Engineer: The target is excinuclease ABC subunit C from Bacteroidota, possibly just one domain of it: MFSTYIIYSQTADKYYVGSSSNPEDRLKKHRNKNKGFTNQASDWEFVFQKSFEDKSHALSYEREIKSWKSRKKIEKLIVESAKISG

The starting nanobody, numbered sequentially along its chain: QVQLVESGGGLVQPGRSLRLSCAASGYTVSSRINAWYRQAPGKQRELVASIFPNGNTYYADSVKGRFTISRDNGKNTVYLQMNSLKPEDTAVYYCNVIKSDYWGQGTQVTVSS

Computed backbone of the complex, before any changes:
Amino acid sequence: MFSTYIIYSQTADKYYVGSSSNPEDRLKKHRNKNKGFTNQASDWEFVFQKSFEDKSHALSYEREIKSWKSRKKIEKLIVESAKISG
Amino acid sequence: QVQLVESGGGLVQPGRSLRLSCAASGYTVSSRINAWYRQAPGKQRELVASIFPNGNTYYADSVKGRFTISRDNGKNTVYLQMNSLKPEDTAVYYCNVIKSDYWGQGTQVTVSS
Repeated sequence: MFSTYIIYSQTADKYYVGSSSNPEDRLKKHRNKNKGFTNQASDWEFVFQKSFEDKSHALSYEREIKSWKSRKKIEKLIVESAKISG
Repeated sequence: QVQLVESGGGLVQPGRSLRLSCAASGYTVSSRINAWYRQAPGKQRELVASIFPNGNTYYADSVKGRFTISRDNGKNTVYLQMNSLKPEDTAVYYCNVIKSDYWGQGTQVTVSS
């Protein structure tokens, strides 16, 4: 079970897209201001997750989302994923 | 930790207006994606409107032009202004934060002549 996820920081006003078999563990690392994009802030929160049976599909979906280079498309994805059952 | 309390529902005639309120505690409404959902009897809970930290808003097609989501950061409260109400808008309305598992009691809106 692998997931593609999106996290948001109000402090940075930015989204980050990643993949992991353990998104909660990754979130802890993002909040600890490790090296990389997410070291700008410590207030990251999940706004999207989608699970896949294998790592290859999760990574492919992550690459697709990153390729949009579009905040508007990311926000649309978040809303569409939340349409049913919150 | 997150708590959301909905209020402002009622029984109204078609074409009238209501304003729902969502008092939030345990987080700052401007820091998360806040949303209103509704659930009619026998149906799935559906997203009605959302407001992002930067102020961007999204609406279900069925309510566009009639409903407006807003927030008051000083009162830590989210609102839903519902104009031109139709019988199809009858539901229990819930506020929530996207990716939250918490659901309150909601507030009943009934539109009937």

Analyst: All structures and effects on binding here are a model's predictions, presumably reasonable guesses, and none is measured.

Engineer: The binder's Tyr58, in CDR2, hydrogen-bonds to the target's Glu75 and rests on Val79. Is the Tyr58Phe mutant predicted to bind more strongly?

Analyst: No, about as well, so the parent stays. Phe58 keeps the Val79 contact but cannot make the hydrogen bond, and the binder's Ser30 loses its backbone bond to the target's Gln10. The hydroxyl seems dispensable.

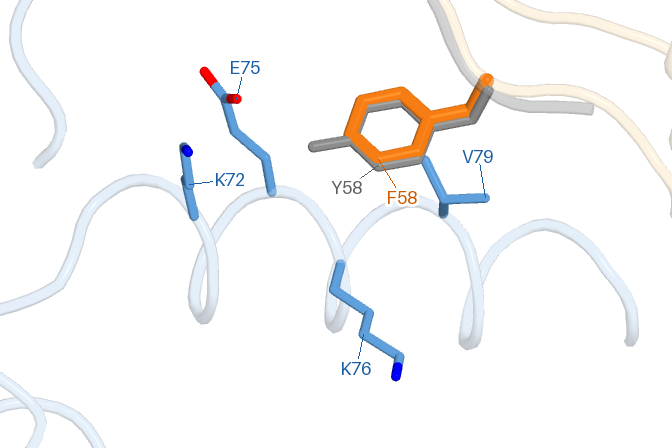
Tyr58Phe beside Glu75 and Val79, with the old side chain gray, the new one orange and target residues blue. The close-ups each come from a single predicted structure, whose polar contacts are dashed; the description keeps to bonds found in a majority of the models.

Engineer: Ile98 in CDR3 lies against Ile78 and Ala82 on the target's helix. True or false: Ile98Asn would outperform the parent in predicted binding.

Analyst: False, it would fall far short. The model cannot settle on a bound arrangement. A polar amide probably pays to shed water in this greasy spot and gets little back.

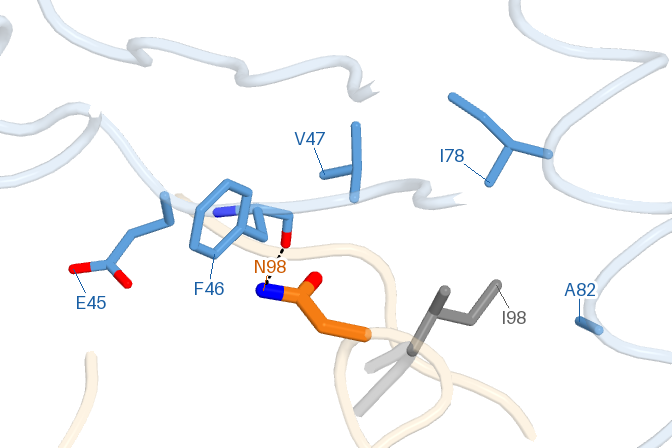
Ile98Asn with the target's Val47, Ile78 and Ala82.

Engineer: Next to it, Lys99 lies along the target's strand residues Phe46, Val47 and Phe48. What verdict would you give Lys99Phe?

Analyst: Favourable; predicted binding goes up, and this becomes the parent. Phe99 keeps those contacts and adds Gln49. A hydrophobic side chain probably suits this nonpolar stretch better than a charged one. The gain comes despite losses elsewhere, including the backbone bond from the binder's Leu47 to the target's Lys83.

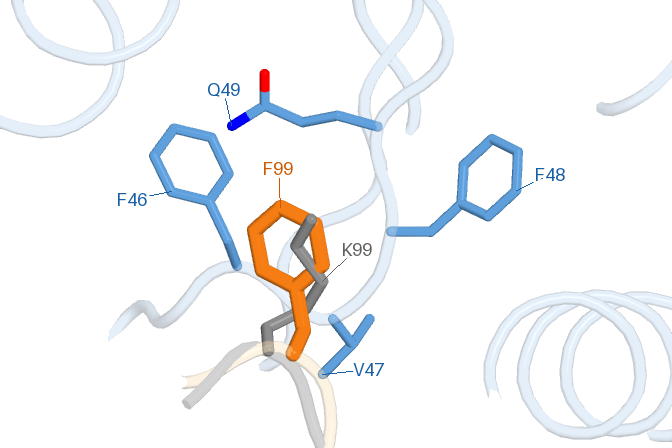
Lys99Phe against the target's Phe46, Val47, Phe48 and Gln49.

Engineer: Phe52 in CDR2 sits on the target's Glu75, Ile78 and Val79. Will the target be bound less tightly after Phe52Trp?

Analyst: Yes, far less tightly in the prediction. Trp52 keeps those neighbours and even reaches the target's Tyr15, while the binder's Ser30 loses a hydrogen bond to Gln10. The contacts hardly explain so large a drop, though the bigger ring may crowd the site.

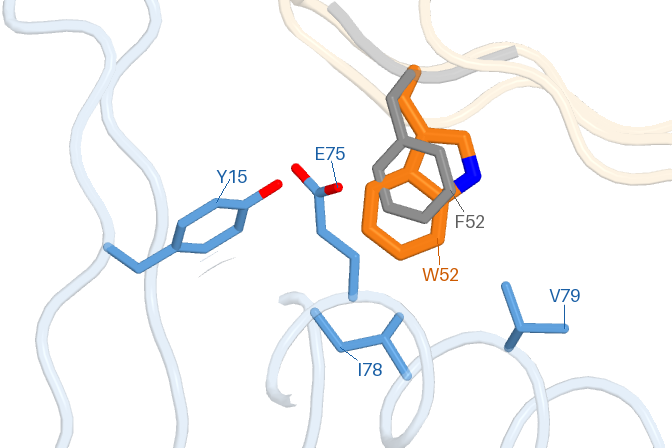
Phe52Trp among the target's Tyr15, Glu75, Ile78 and Val79.

Engineer: Pro53 in CDR2 touches the target's Tyr8, and Phe99 covers Phe46 through Gln49. Suppose Pro53Leu + Phe99Leu were present. Would this be a poorer binder?

Analyst: Yes, a much poorer one is predicted, with no reliable placement on the target. Losing proline may loosen CDR2, and leucine may fit the strand badly, but the two effects cannot be separated.

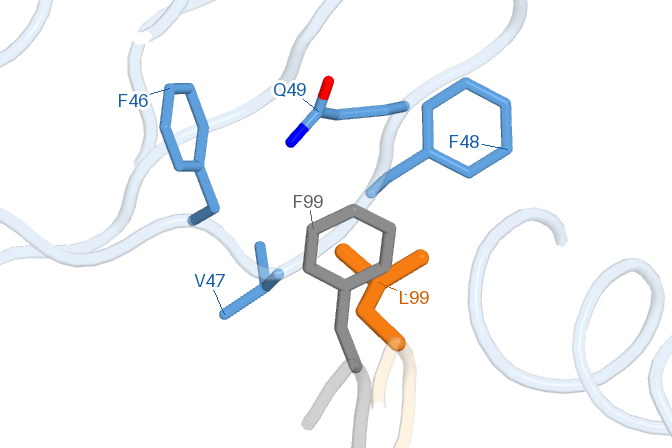
Phe99Leu, one of the paired mutations, with the target's Phe46 through Gln49.

Engineer: Ile33 in CDR1 touches both the target's Val47 and Ile78. Is the Ile33Val mutant a stronger binder?

Analyst: No, it is predicted to be far weaker. Val33 holds Val47 but no longer reaches Ile78, and the binder's Ser30 and Ser31 lose contacts with Gln10. New hydrogen bonds elsewhere do not compensate. That extra carbon probably lets isoleucine span the gap between strand and helix.

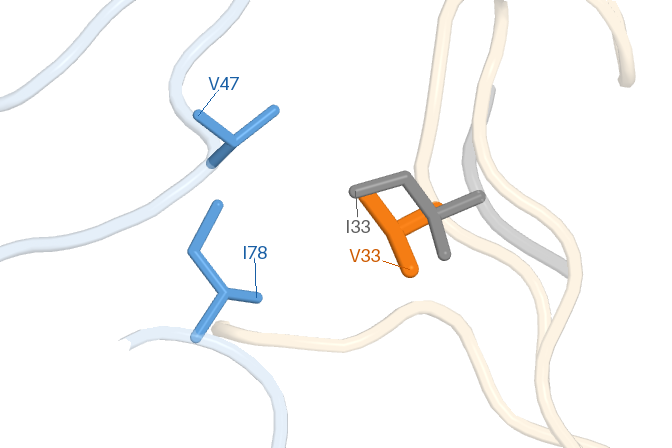
Ile33Val with the target's Val47 and Ile78.

Engineer: Take the same Ile33, between the target's Val47 and Ile78. True or false: Ile33Trp would beat the parent.

Analyst: False, its predicted binding is much worse, and no convincing complex emerges. The indole is probably too bulky. With valine also losing, this space appears closely matched to isoleucine.

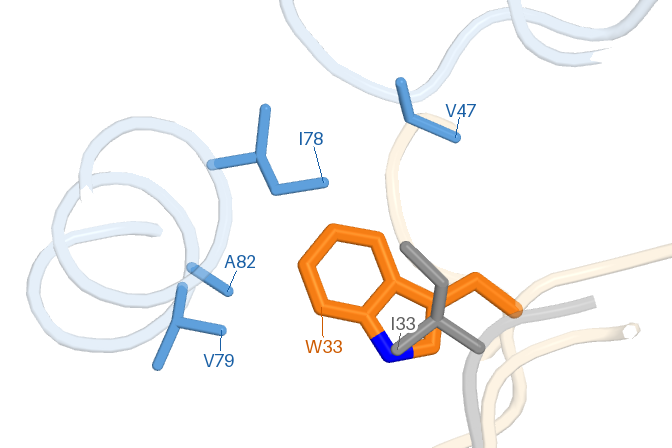
Ile33Trp with the target's Val47, Ile78, Val79 and Ala82.

Engineer: Ser50 in CDR2 only grazes the target's Val79. What is your verdict on Ser50Tyr?

Analyst: Unfavourable; computed binding drops sharply. The model gives no trustworthy docking, so there are no new contacts to read. A long, rigid ring may need more room than the helix leaves.

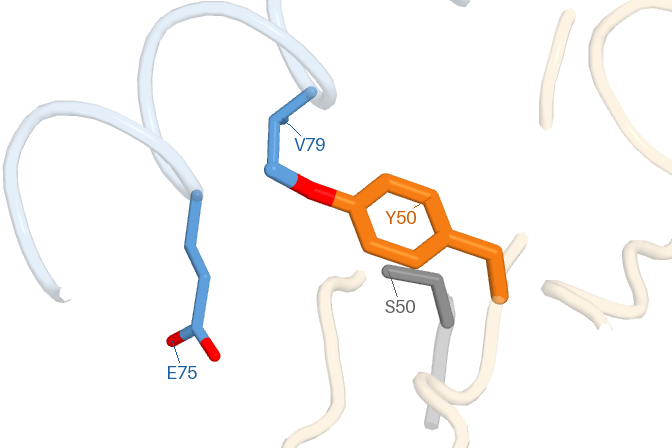
Ser50Tyr near the target's Glu75 and Val79.

Engineer: Ser50 still just brushes Val79, while in this parent Tyr58 touches the target's Val79 and Lys83 and hydrogen-bonds to the latter. Will the target be bound less tightly after Ser50Leu + Tyr58Phe?

Analyst: No, more tightly, the model predicts, and both mutations are carried forward. Leu50 settles onto Val79, and Phe58 keeps both neighbours without the hydrogen bond. Leucine plausibly fills a gap without tyrosine's bulk. Tyr58Phe was neutral earlier, which hints at Leu50, but that was another parent and Ser50Leu is not tested alone.

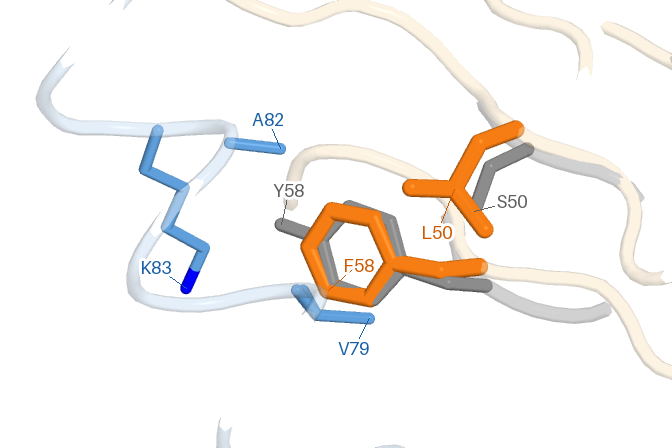
Ser50Leu + Tyr58Phe beside the target's Val79, Ala82 and Lys83.

Engineer: Ile98 now has only glancing contact with the target's Phe46, Val47, Ile78 and Ala82. Would Ile98Val make this a poorer binder?

Analyst: Yes, a poorer one by prediction. Val98 skims only Ala82. The binder's Phe99 shifts from Phe46 toward Ile78 and Ser81, and CDR1 loses contacts with Gln10. Even loosely packed, isoleucine seems to fill space that keeps its neighbours in place.

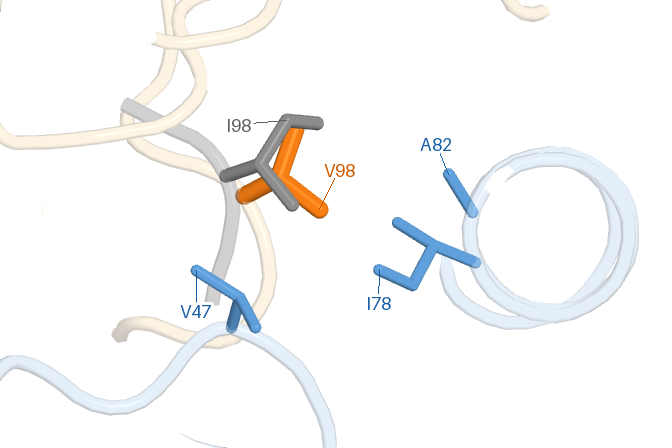
Ile98Val with the target's Val47, Ile78 and Ala82.

Engineer: Back to Phe52, on the target's Glu75, Ile78 and Val79. Is the Phe52Gln mutant a stronger binder?

Analyst: No, it is expected to be much weaker. Gln52 hydrogen-bonds to the target's Tyr15 and still touches Glu75, but leaves Ile78 and Val79. The new bond apparently cannot repay the lost hydrophobic cover.

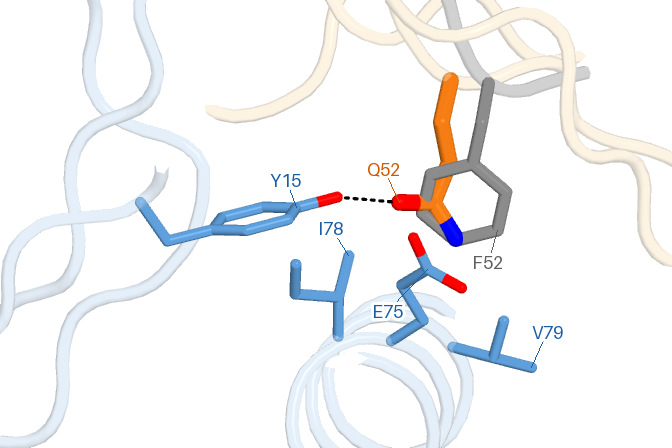
Phe52Gln among the target's Tyr15, Glu75, Ile78 and Val79.

Engineer: True or false: Phe52Leu, replacing that same ring on Glu75, Ile78 and Val79, would outperform the parent.

Analyst: False, it is predicted to underperform, though less severely than glutamine. Of those target residues, Leu52 retains only Glu75. Hydrophobicity alone seems insufficient: leucine falls short, tryptophan is probably oversized, and phenylalanine fits.

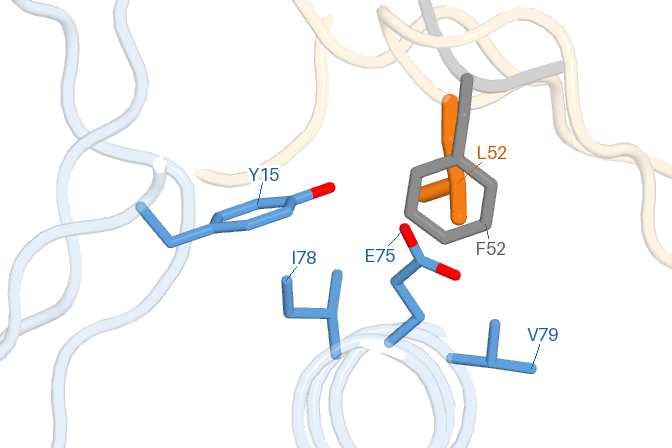
Phe52Leu with the target's Tyr15, Glu75, Ile78 and Val79.

Engineer: Arg32 in CDR1 lies against the target's Glu45 and forms a salt bridge with it. What verdict does Arg32Tyr get?

Analyst: Unfavourable; modelled binding goes down. Tyr32 still touches Glu45 and hydrogen-bonds to it, while CDR1's contacts with Gln10 rearrange. A neutral hydroxyl is probably a weaker partner for the carboxylate than a positive charge.

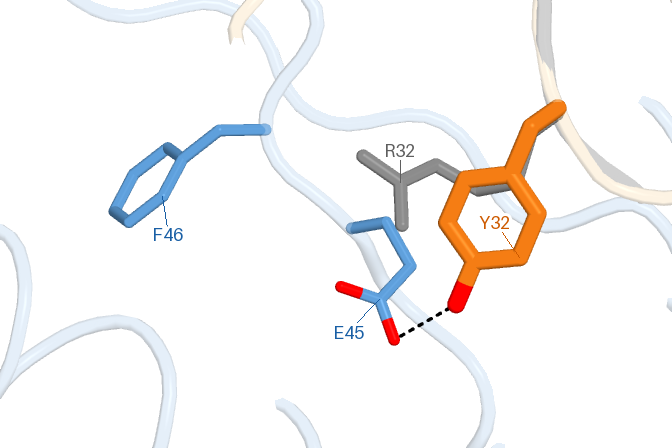
Arg32Tyr beside the target's Glu45 and Phe46.

Engineer: Leu50 rests on the target's Val79, and Phe99 on Phe46 through Gln49. Will the target be bound less tightly after Leu50Ser + Phe99Leu?

Analyst: Yes, the prediction is far less tightly. Ser50 hardly reaches Val79, Leu99 misses Gln49, and the binder's Phe58 slides from Lys83 toward Glu75. Hydrophobic packing thins on both helix and strand, which may explain the drop, but neither mutation can be blamed alone.

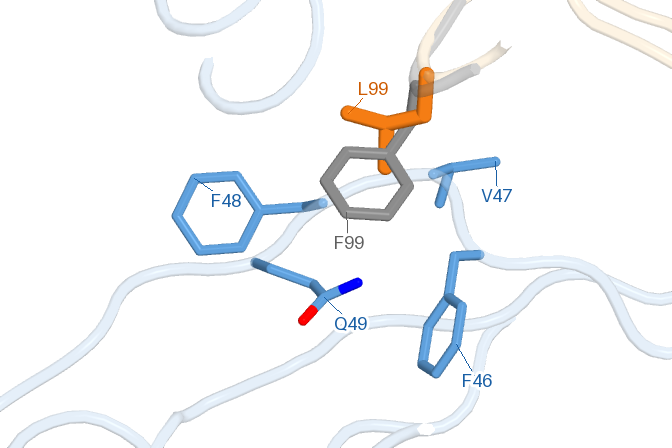
Phe99Leu, one of the paired mutations, along the target's Phe46 through Gln49.

Engineer: Suppose only Phe99Ile were present, on that same stretch from Phe46 to Gln49. Would this become a poorer binder?

Analyst: No, it is predicted to be about as good, and the parent keeps Phe99. Ile99 covers the target's Phe46, Val47 and Phe48 but misses Gln49. So neither the ring nor the Gln49 contact looks essential, and hydrophobic cover probably matters more.

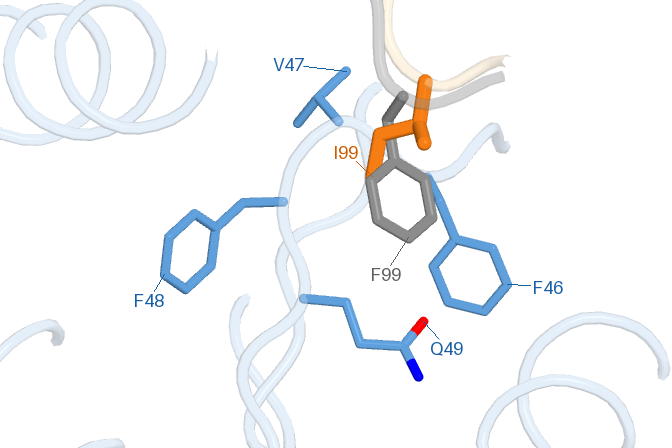
Phe99Ile against the target's Phe46, Val47, Phe48 and Gln49.

Engineer: Asn54 in CDR2 sits just within reach of the target's Arg71 and Glu75. Is the Asn54His mutant a stronger binder?

Analyst: No, predicted binding is about level, so Asn54 stays. His54 only brushes the target's Asp13 and Arg71. Histidine is mostly uncharged at neutral pH, and it seems to trade one marginal contact for another.

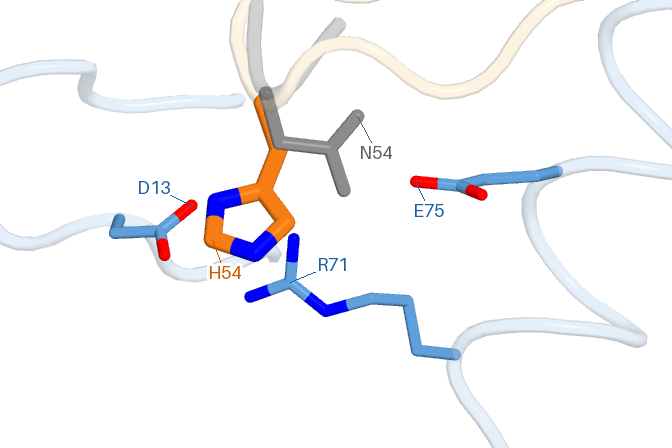
Asn54His near the target's Asp13, Arg71 and Glu75.

Engineer: Ser30 in CDR1 hydrogen-bonds to Gln10 in a target loop, through both backbone and side chain. Phe58 lies on Val79 and Lys83. True or false: Ser30Gln + Phe58Glu would outdo the parent.

Analyst: False, it would trail in predicted binding. Gln30 touches Gln10 without the hydrogen bonds, and Glu58 keeps Val79 but forms no salt bridge with Lys83. The binder's Asn56 also loses its bond to Glu75. Either mutation, or both, could be responsible.

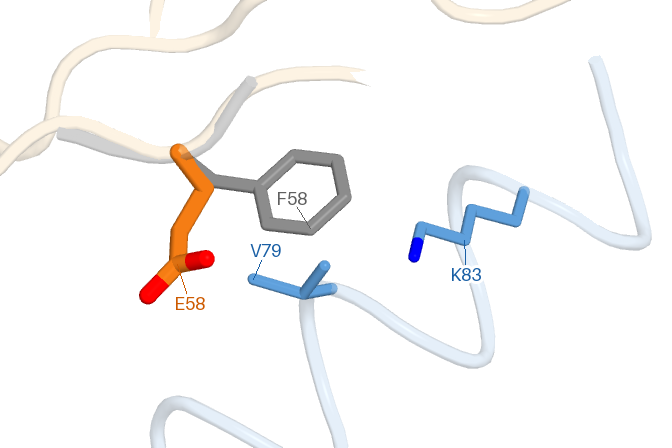
Phe58Glu, one of the paired mutations, with the target's Val79 and Lys83.

Engineer: Return to Asn54, in faint contact with the target's Arg71 and Glu75. What verdict would you give Asn54Lys?

Analyst: Favourable; computed binding rises, and this becomes the parent. Lys54 lies against the target's Asp13 and forms a salt bridge with it. Its reach and full positive charge probably supply what asparagine and histidine lack.

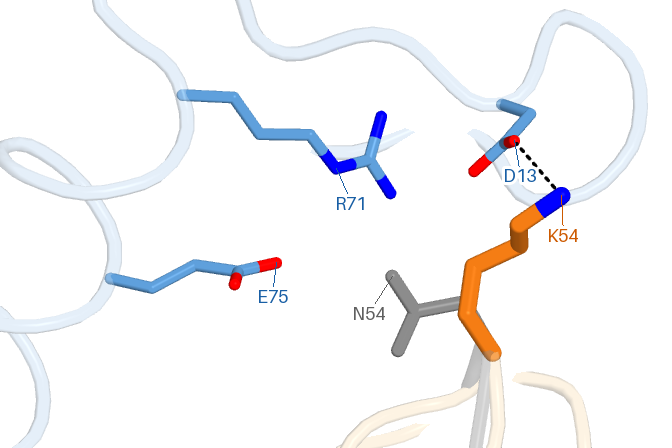
Asn54Lys with the target's Asp13, Arg71 and Glu75.

Engineer: Which design comes out best overall?

Analyst: The one carrying Ser50Leu + Asn54Lys + Tyr58Phe + Lys99Phe. It is predicted to bind far better than the start, with a confidently modelled interface.

Its sequence is: QVQLVESGGGLVQPGRSLRLSCAASGYTVSSRINAWYRQAPGKQRELVALIFPKGNTFYADSVKGRFTISRDNGKNTVYLQMNSLKPEDTAVYYCNVIFSDYWGQGTQVTVSS

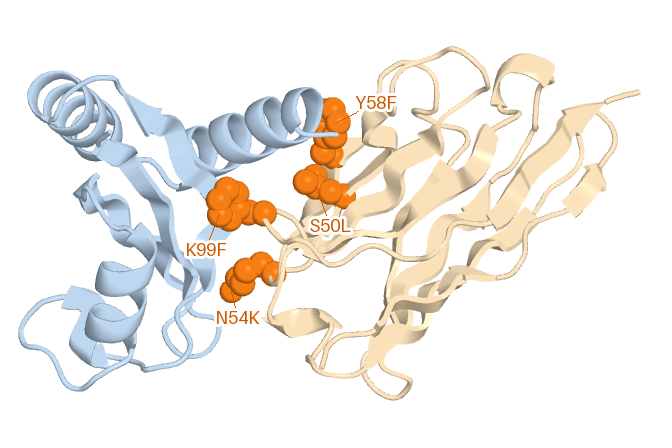
The final complex, with the target pale blue, the binder pale orange and the side chains that differ from the start as orange spheres.

Engineer: So what does this target want from a binder?

Analyst: The predictions favour closely fitted hydrophobic side chains over its helix and adjoining strand. On the binder, Ile33 spans the target's Val47 and Ile78, Phe52 covers Ile78 and Val79, and Leu50 and Phe58 meet Val79. Position 98 does best with isoleucine, while position 99 accepts phenylalanine or isoleucine along the target's Phe46 to Phe48.

Around that core, they favour positive charges facing the target's acids: Arg32 for Glu45 and Lys54 for Asp13. The best design also keeps Ser30 bonded to the target's Gln10, Asn56 to Glu75 and Pro53 against Tyr8, with framework residues Tyr37, Arg45 and Leu47 meeting the target's C-terminal end, though none of these is tested alone.

They argue against oversized rings, meaning tryptophan at binder position 33 or 52 and tyrosine at 50. They also disfavour smaller side chains at 33, 52 or 98, and polar ones at 52 or 98. In these models, an added hydrogen bond does not make up for a poorly filled core.